# Minibinder Recognition of D-Inositol-3-Phosphate Glycosyltransferase

The target is D-inositol-3-phosphate glycosyltransferase from Sulfuracidifex tepidarius, possibly a single domain of it: MAEIYRASKVFLYTSKLEAFPLPPLEAMASGTAVVSTDNIGIREYGLHRYNCLLDTQHNEINLSRYTLELLNNEDFRLKLVRNGLSTVQKYSWNVIVENWMKMLEEITNDFNKNIRI

The starting binder is a minibinder of 73 residues: SKESLKARKKIIKQQRKGILEALRMANELLKEISSSGGSPELEKKARALIKEIEEGLKDQKAMEEAIDEKLAQ

This is the structural model for those sequences.
Amino acid sequence: MAEIYRASKVFLYTSKLEAFPLPPLEAMASGTAVVSTDNIGIREYGLHRYNCLLDTQHNEINLSRYTLELLNNEDFRLKLVRNGLSTVQKYSWNVIVENWMKMLEEITNDFNKNIRI
Amino acid sequence: SKESLKARKKIIKQQRKGILEALRMANELLKEISSSGGSPELEKKARALIKEIEEGLKDQKAMEEAIDEKLAQ
Repeated sequence: MAEIYRASKVFLYTSKLEAFPLPPLEAMASGTAVVSTDNIGIREYGLHRYNCLLDTQHNEINLSRYTLELLNNEDFRLKLVRNGLSTVQKYSWNVIVENWMKMLEEITNDFNKNIRI
Repeated sequence: SKESLKARKKIIKQQRKGILEALRMANELLKEISSSGGSPELEKKARALIKEIEEGLKDQKAMEEAIDEKLAQ
């Protein structure tokens, strides 16, 4: 189950199973630093220590430590915020459209298999 | 800042072109499936995809409207 925690400076996202999680991307768009569990979905746009902090060990203690790190290091937090804003501009809708194009291809392939002469 | 909002709006408009192309292709595919005497299962999949793309377009337009409101302030 995804849990969302929002402070004025840090957004915490604890979902373990997501194909493309929108809440962390929306937090980046709002200028909020992101701490999240590492999952395949967030790796589509998230890069540890570049635009977010990712907990690869799925350990709540690490999530708390990362949150404290960002609260105690303003320069590092603002660097992640700046990079997150750049990330939002590049990835969200392009990836969604690419997924739609893959679904179209699958339907087209199934249709072509069903065509009989 | 207003310059950041304007830049985000330009990106939204560029990305909309990809959404609209996906929608065009999905509608064309549904038309082909239906005219061939169609598989009801494939028609259902194509219609579901069209609905998903249309909801995405609606969401993107709502985001642009929110940006326009902030720019007017």

The structures and the binding outcomes alike were computed from modelled interfaces; none was measured.

## The tryptophan contacts

Step 1 combined three substitutions in the binder, I19V, E32N and I53T. With them, the binder was predicted to hold the target less firmly than its parent, the best design so far, so the parent was kept. In the parent, I19 on helix 1 lay against the target's W93 and W100, I53 on helix 2 covered W100, and E32, further along helix 1, rested on F111. The model gave no reliable placement for the three replacements. A plausible reason is lost nonpolar surface beside the tryptophans, since valine is smaller than isoleucine and threonine is more polar, but the three effects cannot be separated.

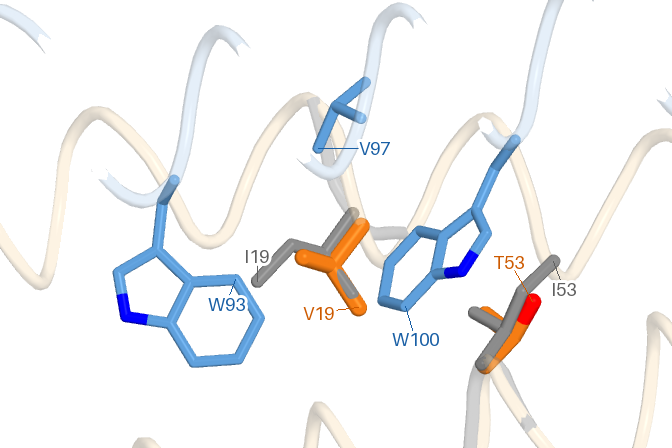
I19V and I53T near target residues W93, V97 and W100, with the old side chain in gray, the new one in orange and the target's residues in blue. In every panel, a dashed line is a polar contact in that particular model; the text goes by what most predictions agree on, which may be fewer bonds.

Step 2 paired E52K with I53V, both on helix 2. For this variant, we'd expect binding to be on par with the parent's, and the parent stayed in place. E52 had hydrogen-bonded to W100 and rested against it; K52 made only marginal contact with W100 and M103. V53 still covered W100, as I53 had. The retained nonpolar contact at 53 may have helped offset the hydrogen bond lost at 52.

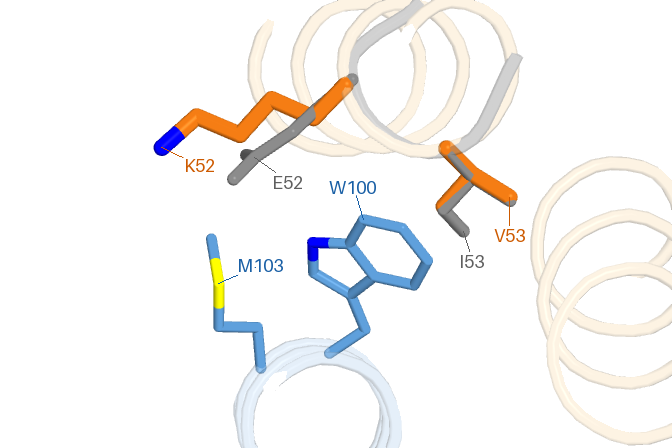
E52K and I53V beside target residues W100 and M103.

Step 3 tested I53V alone. Following this substitution, the modelled complex showed essentially unchanged binding, and the parent was again retained. Valine kept the contact with W100 that isoleucine had made. The likely explanation is that the two side chains are both nonpolar and branched, and differ by a single carbon. The result also suggests that E52K had cost little in the previous step.

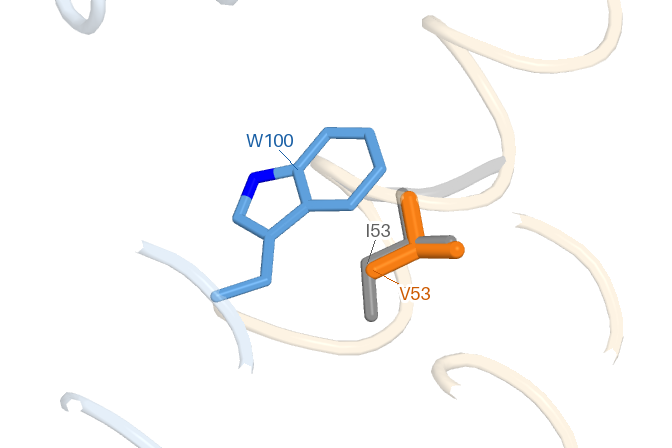
I53V against target residue W100.

## Along helix 1 and across to helix 2

Step 4 brought together I11Y and L29H on helix 1 and K45L on helix 2. When the three were introduced into the parent, predicted binding declined, and they were not carried forward. I11 had made no steady contact with the target, whereas L29 and K45 had both rested on the target's I107. None of the new side chains could be placed with confidence. Histidine is more polar than leucine and so may suit the neighborhood of I107 less well, but the decline cannot be assigned to any one change.

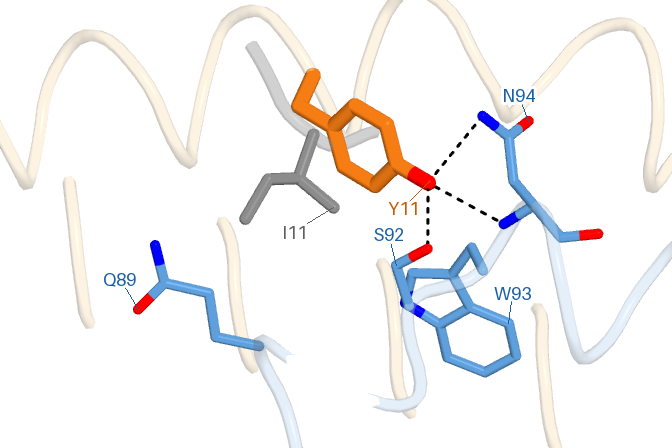
I11Y near target residues Q89, S92, W93 and N94.

Step 5 returned to helix 2 with the single substitution E52M. The variant's engagement with the target likely remains steady, according to the prediction, and the parent was kept. The glutamate's hydrogen bond and its contact with W100 disappeared, while M52 settled against M103 and the binder's L29 gained a contact with L104. New nonpolar contact probably compensated for the lost polar one.

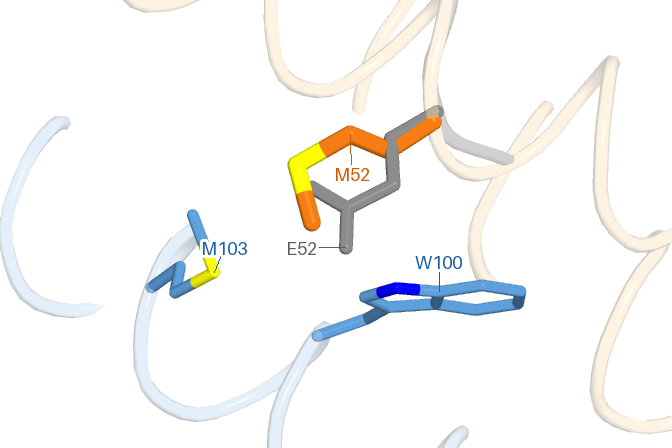
E52M beside target residues W100 and M103.

Step 6 joined I19A and L29H on helix 1 with E52H on helix 2. With these substitutions, the binder was expected to hold the target less firmly, and the parent remained. I19 had touched both W93 and W100, L29 had covered I107, and E52 had bonded to W100. No dependable position emerged for any replacement. Alanine offers far less surface than isoleucine to two large aromatic rings, which is one likely contribution among three that remain entangled.

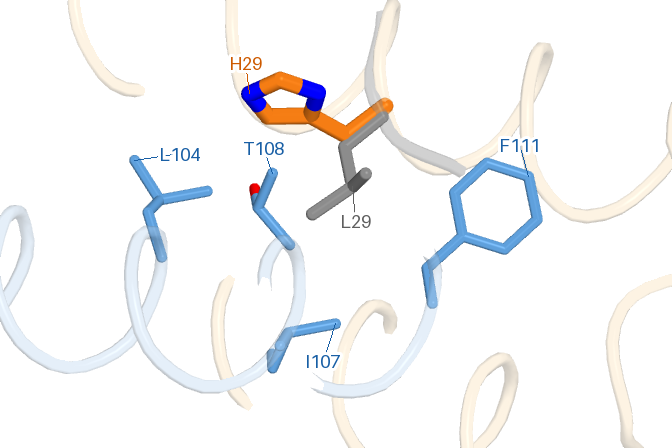
L29H near target residues L104, I107, T108 and F111, modelled on the parent's pose.

Step 7 altered three positions on helix 2: L42S, E52W and G56I. For this variant, we'd expect binding to be weaker than the parent's, so the parent went forward unchanged. L42 had rested on D110 and F111, E52 had engaged W100, and G56 had passed close to W93 and W100 with only slight contact. The new side chains had no trustworthy placement. Serine would give up most of leucine's nonpolar surface, while tryptophan and isoleucine may be too bulky for their sites; the combination does not show which mattered.

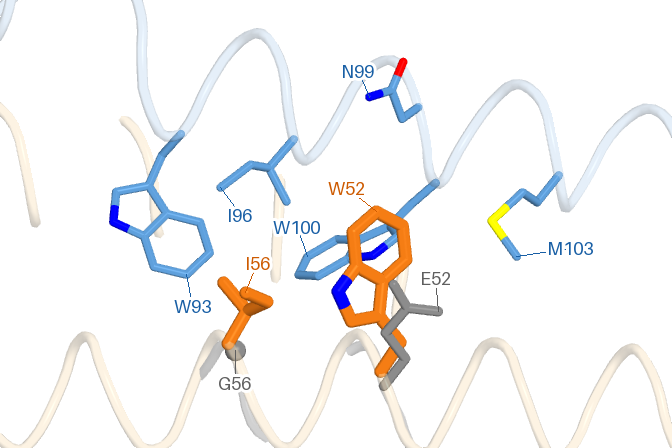
E52W and G56I near target residues W93, I96, N99, W100 and M103, modelled on the parent's pose.

## The loop between the helices

Step 8 made one substitution, G38V, in the loop joining the two helices. Following it, the modelled complex showed improved binding, and the variant became the new parent. G38 had made no steady contact, but V38 lay against the target's F111 and I115. Because this was the only change, the predicted gain belongs to it. The likely source is a nonpolar side chain where glycine had none, facing two nonpolar target residues.

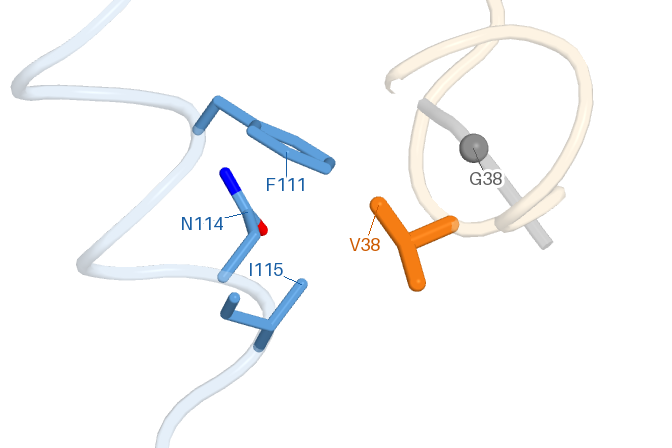
G38V near target residues F111, N114 and I115.

## Position 42 and the F111 region

Step 9 placed an acid at the start of helix 2 through L42D. When this substitution was introduced into the parent, predicted binding declined sharply, and leucine was retained. L42 had rested on D110 and F111; the aspartate had no reliable pose. The change removed nonpolar surface near F111 and brought a negative charge toward the target's own acid, D110, which probably accounts for much of the loss.

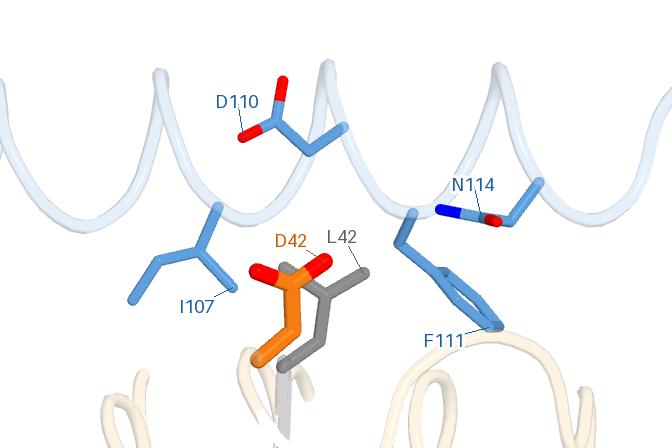
L42D near target residues I107, D110, F111 and N114, modelled on the parent's pose.

Step 10 combined A22L, L29I and L42F. The variant's engagement with the target likely fades, by the same kind of prediction, and the parent was kept. A22 had only grazed W100, M101 and L104, L29 had covered I107 and T108, and L42 had lain on D110 and F111. All three replacements are nonpolar, so lost hydrophobic character is not the obvious cause. A poorer fit of altered shapes is possible, but without a confident pose the contacts leave the result unexplained.

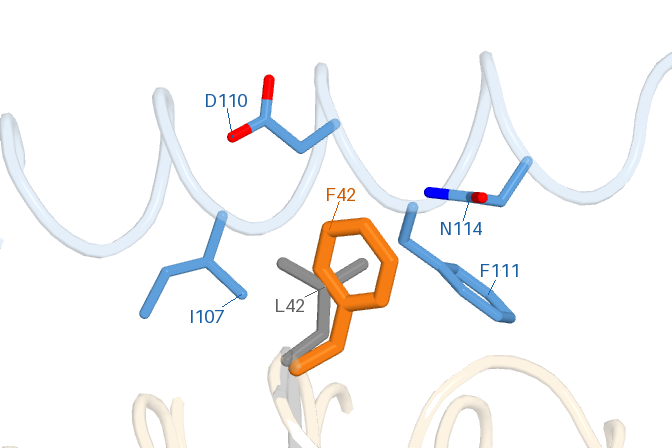
L42F near target residues I107, D110, F111 and N114, modelled on the parent's pose.

Step 11 changed R8A and S36H on helix 1 together with L42M on helix 2. With this set, the binder was predicted to hold the target much less firmly, and none of it was adopted. R8 had rested on Q89, S36 on F111, and L42 on D110 and F111. None of the three new residues was placed reliably. Alanine would shed most of arginine's reach toward Q89, but this is only one possible factor in a large combined loss.

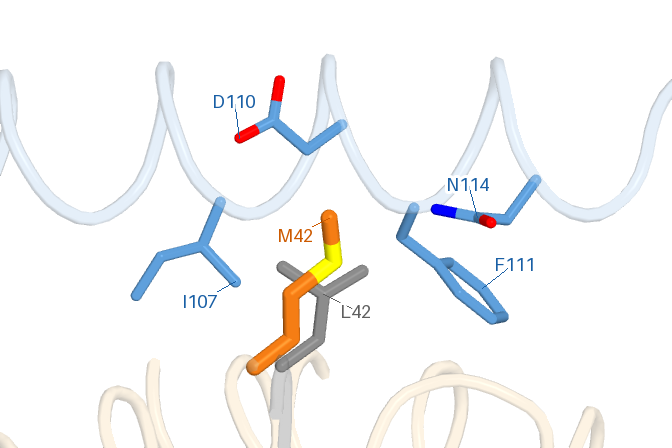
L42M near target residues I107, D110, F111 and N114, modelled on the parent's pose.

## The W93 end of helix 2

Step 12 introduced two glutamines on helix 2, E55Q and M63Q. For this variant, we'd expect binding to be stronger than the parent's, and it became the new parent. Neither original residue had made a steady contact. Q55 still made none, but Q63 hydrogen-bonded to W93 and lay against it, and the neighboring D59 also came to rest on W93. The new polar contact at 63 is a reasonable explanation, although the two substitutions were never tested apart.

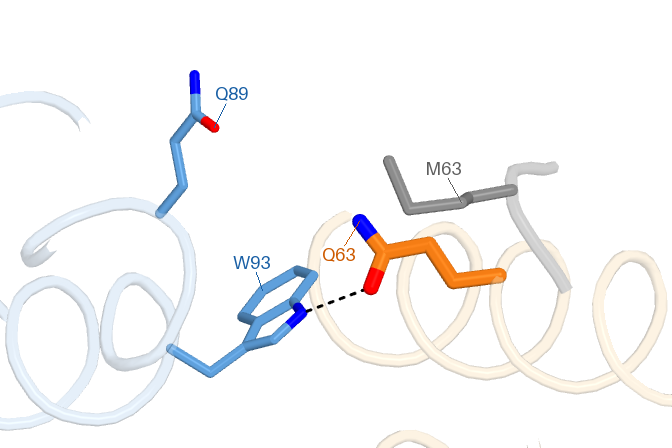
M63Q beside target residues Q89 and W93.

## Position 42 and the middle of helix 2

Step 13 repeated L42D, now in the updated parent. Following this substitution, the modelled complex showed severely impaired binding, and leucine again stayed. The starting contacts were the same, D110 and F111, and again the aspartate could not be placed with confidence. The agreement with the earlier test supports the same inference: on its own, an acid here loses nonpolar contact and faces like charge.

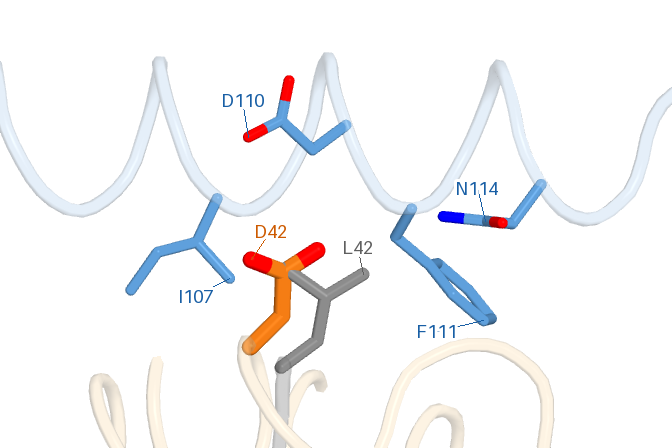
L42D in the updated parent, near target residues I107, D110, F111 and N114, modelled on the parent's pose.

Step 14 shortened a central side chain with I53A. When it was introduced into the parent, predicted binding declined, and isoleucine was kept. A53 still touched W100, and A22 and L42 gained contacts with W100 and I107. However, D59 lost its contact with W93, and Q63 lost its hydrogen bond there. Alanine's smaller size probably left W100 less well covered; valine, closer in size to isoleucine, had been tolerated.

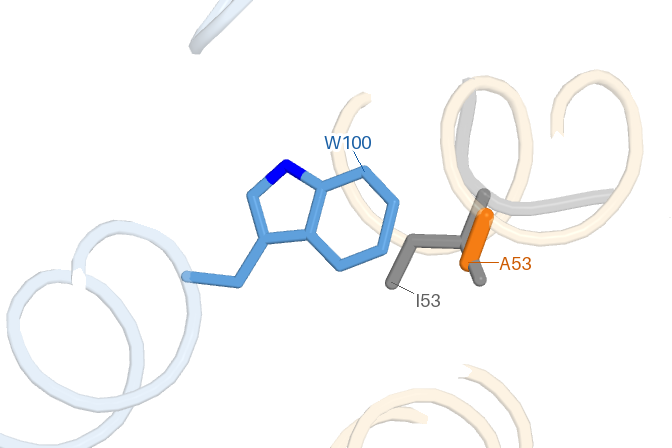
I53A against target residue W100.

Step 15 put two basic residues into the interface, L29R and L42K. The variant's engagement with the target likely fades, so the parent was retained. R29 moved from I107 to L104, while K42 kept leucine's contacts with D110 and F111. A lysine near D110 might have been expected to help, yet the pair was predicted to bind less well. Charge placed among nonpolar neighbors, as at R29, may be part of the reason, but neither change was isolated.

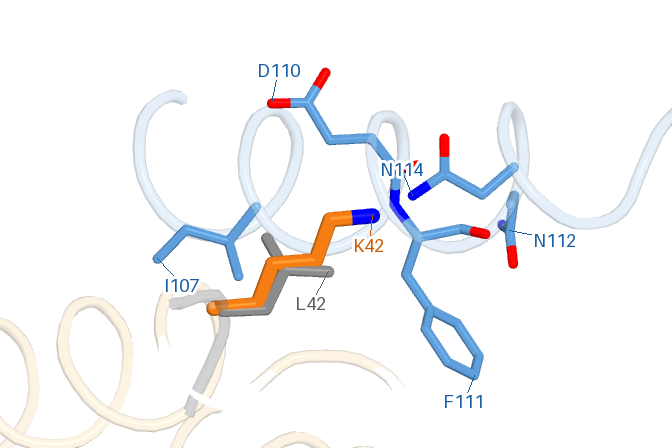
L42K near target residues I107, D110, F111, N112 and N114.

## Helix 2 from end to end

Step 16 made three substitutions along helix 2: L42D, E52S and D59M. With them, the binder was predicted to hold the target far more firmly, and the variant became the new parent. D42 kept contact with F111 and hydrogen-bonded to N114, though it still sat near the like-charged D110. S52 kept a hydrogen bond to W100 and added one to the backbone of F20, while M59 covered L22, E26 and W93. Elsewhere, the binder's K45 formed a salt bridge with D110, A48 met A19, and L49 reached I107. The broader set of contacts plausibly underlies the gain. Since L42D alone had twice looked poor, the benefit cannot be credited to it, and the contacts do not show how the three changes combined.

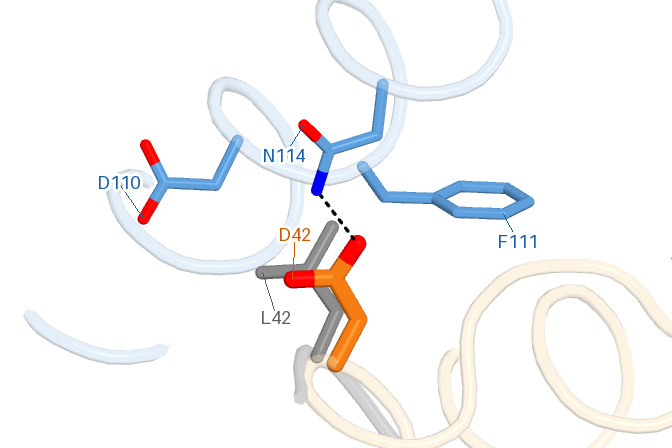
L42D near target residues D110, F111 and N114.

Step 17 joined A26P on helix 1 with L49E on helix 2. For this variant, we'd expect binding to be much weaker than the parent's, and the parent was kept. A26 had made only slight contact with L104, whereas L49 had rested on W100, M103, L104 and I107. Neither replacement had a dependable pose. A charged glutamate is poorly matched to that nonpolar group, and proline tends to disrupt helices; either or both could explain the loss.

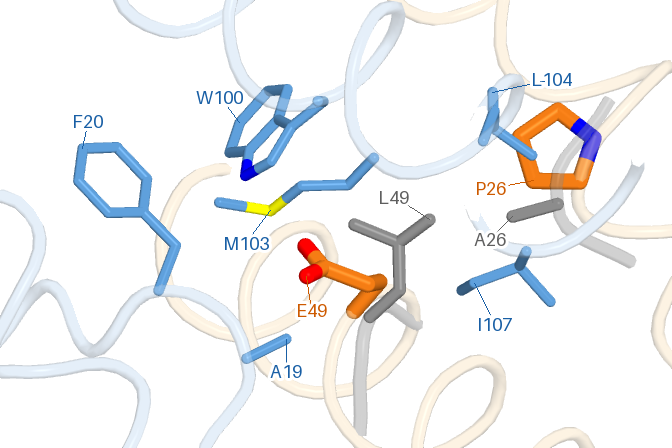
L49E and A26P near target residues A19, F20, W100, M103, L104 and I107, modelled on the parent's pose.

Step 18 paired D42H with I53P, both on helix 2. Following these substitutions, the modelled complex showed severely impaired binding, and neither was carried forward. H42 made more local contacts than D42, touching D110, F111 and N114 and hydrogen-bonding to D110 and to the backbone of F111. P53 still lay on W100. Yet the K45 salt bridge with D110 was lost, as were the contacts of A48 with A19 and K51 with E18. Proline's tendency to disturb a helix may explain these wider losses, though the pairing leaves that unproven.

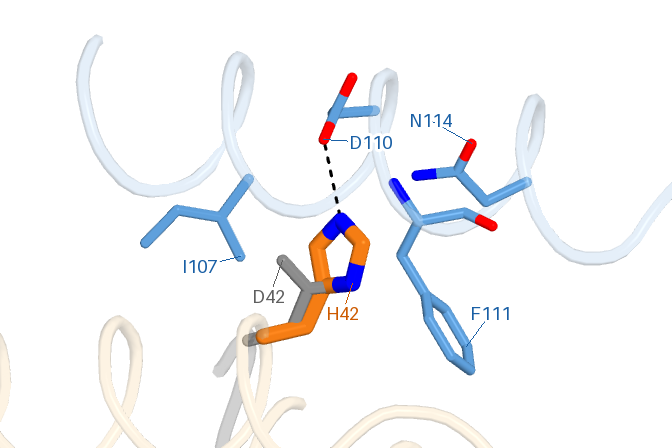
D42H near target residues I107, D110, F111 and N114.

## The complete interface

The best design overall was the one formed at step 16, carrying G38V, L42D, E52S, E55Q, D59M and M63Q relative to the start. Its binding was predicted to be far stronger than the starting design's: SKESLKARKKIIKQQRKGILEALRMANELLKEISSSGVSPEDEKKARALIKSIEQGLKMQKAQEEAIDEKLAQ

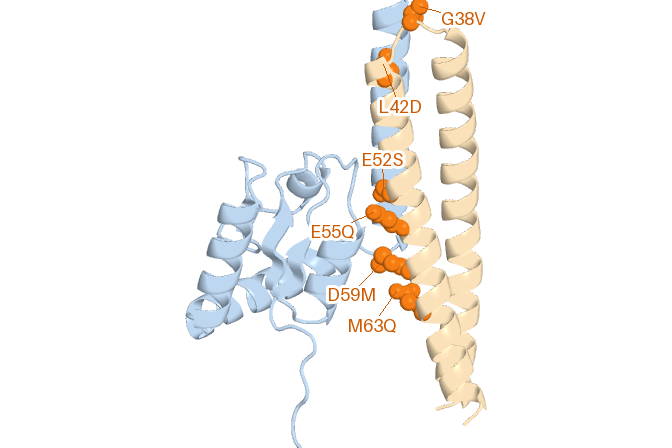
The whole final complex, with the target in pale blue, the binder in pale orange and the side chains that differ from the start as orange spheres.

## What this target asks of a binder

The predictions favor a nonpolar core facing the target's W93, W100, M103, L104 and I107. In the binder, I19, L29, L49 and I53 supply it. Position 53 has the clearest evidence: isoleucine and valine performed alike, and alanine was worse. Changes at 19, 29 and 49 appeared only in weaker combinations, so keeping the original residues there is prudent rather than proven.

Near F111, a nonpolar residue at 38 was favored on its own, although the final model no longer lists V38 among its contacts. Position 42 depends on its surroundings. Aspartate alone was strongly disfavored, yet it belonged to the best combination, where K45 paired with D110. It should be judged together with 52 and 59, not transplanted by itself.

Position 52 tolerated methionine, and serine suited the final combination, bonding to W100 and the backbone of F20. At 59, methionine's nonpolar reach toward L22 and W93 accompanied the largest gain. Glutamine at 55 and 63 came in with an improvement; in the final model Q55 bonds to Y13 and the backbone of L22, while Q63 is no longer among the listed contacts. K51, paired with E18, and K45 are basic residues worth preserving beside target acids.

What the predictions advise against is a lone acid at 42, a shortened side chain at 53 and, with less certainty, an acid at 49 or proline within either helix.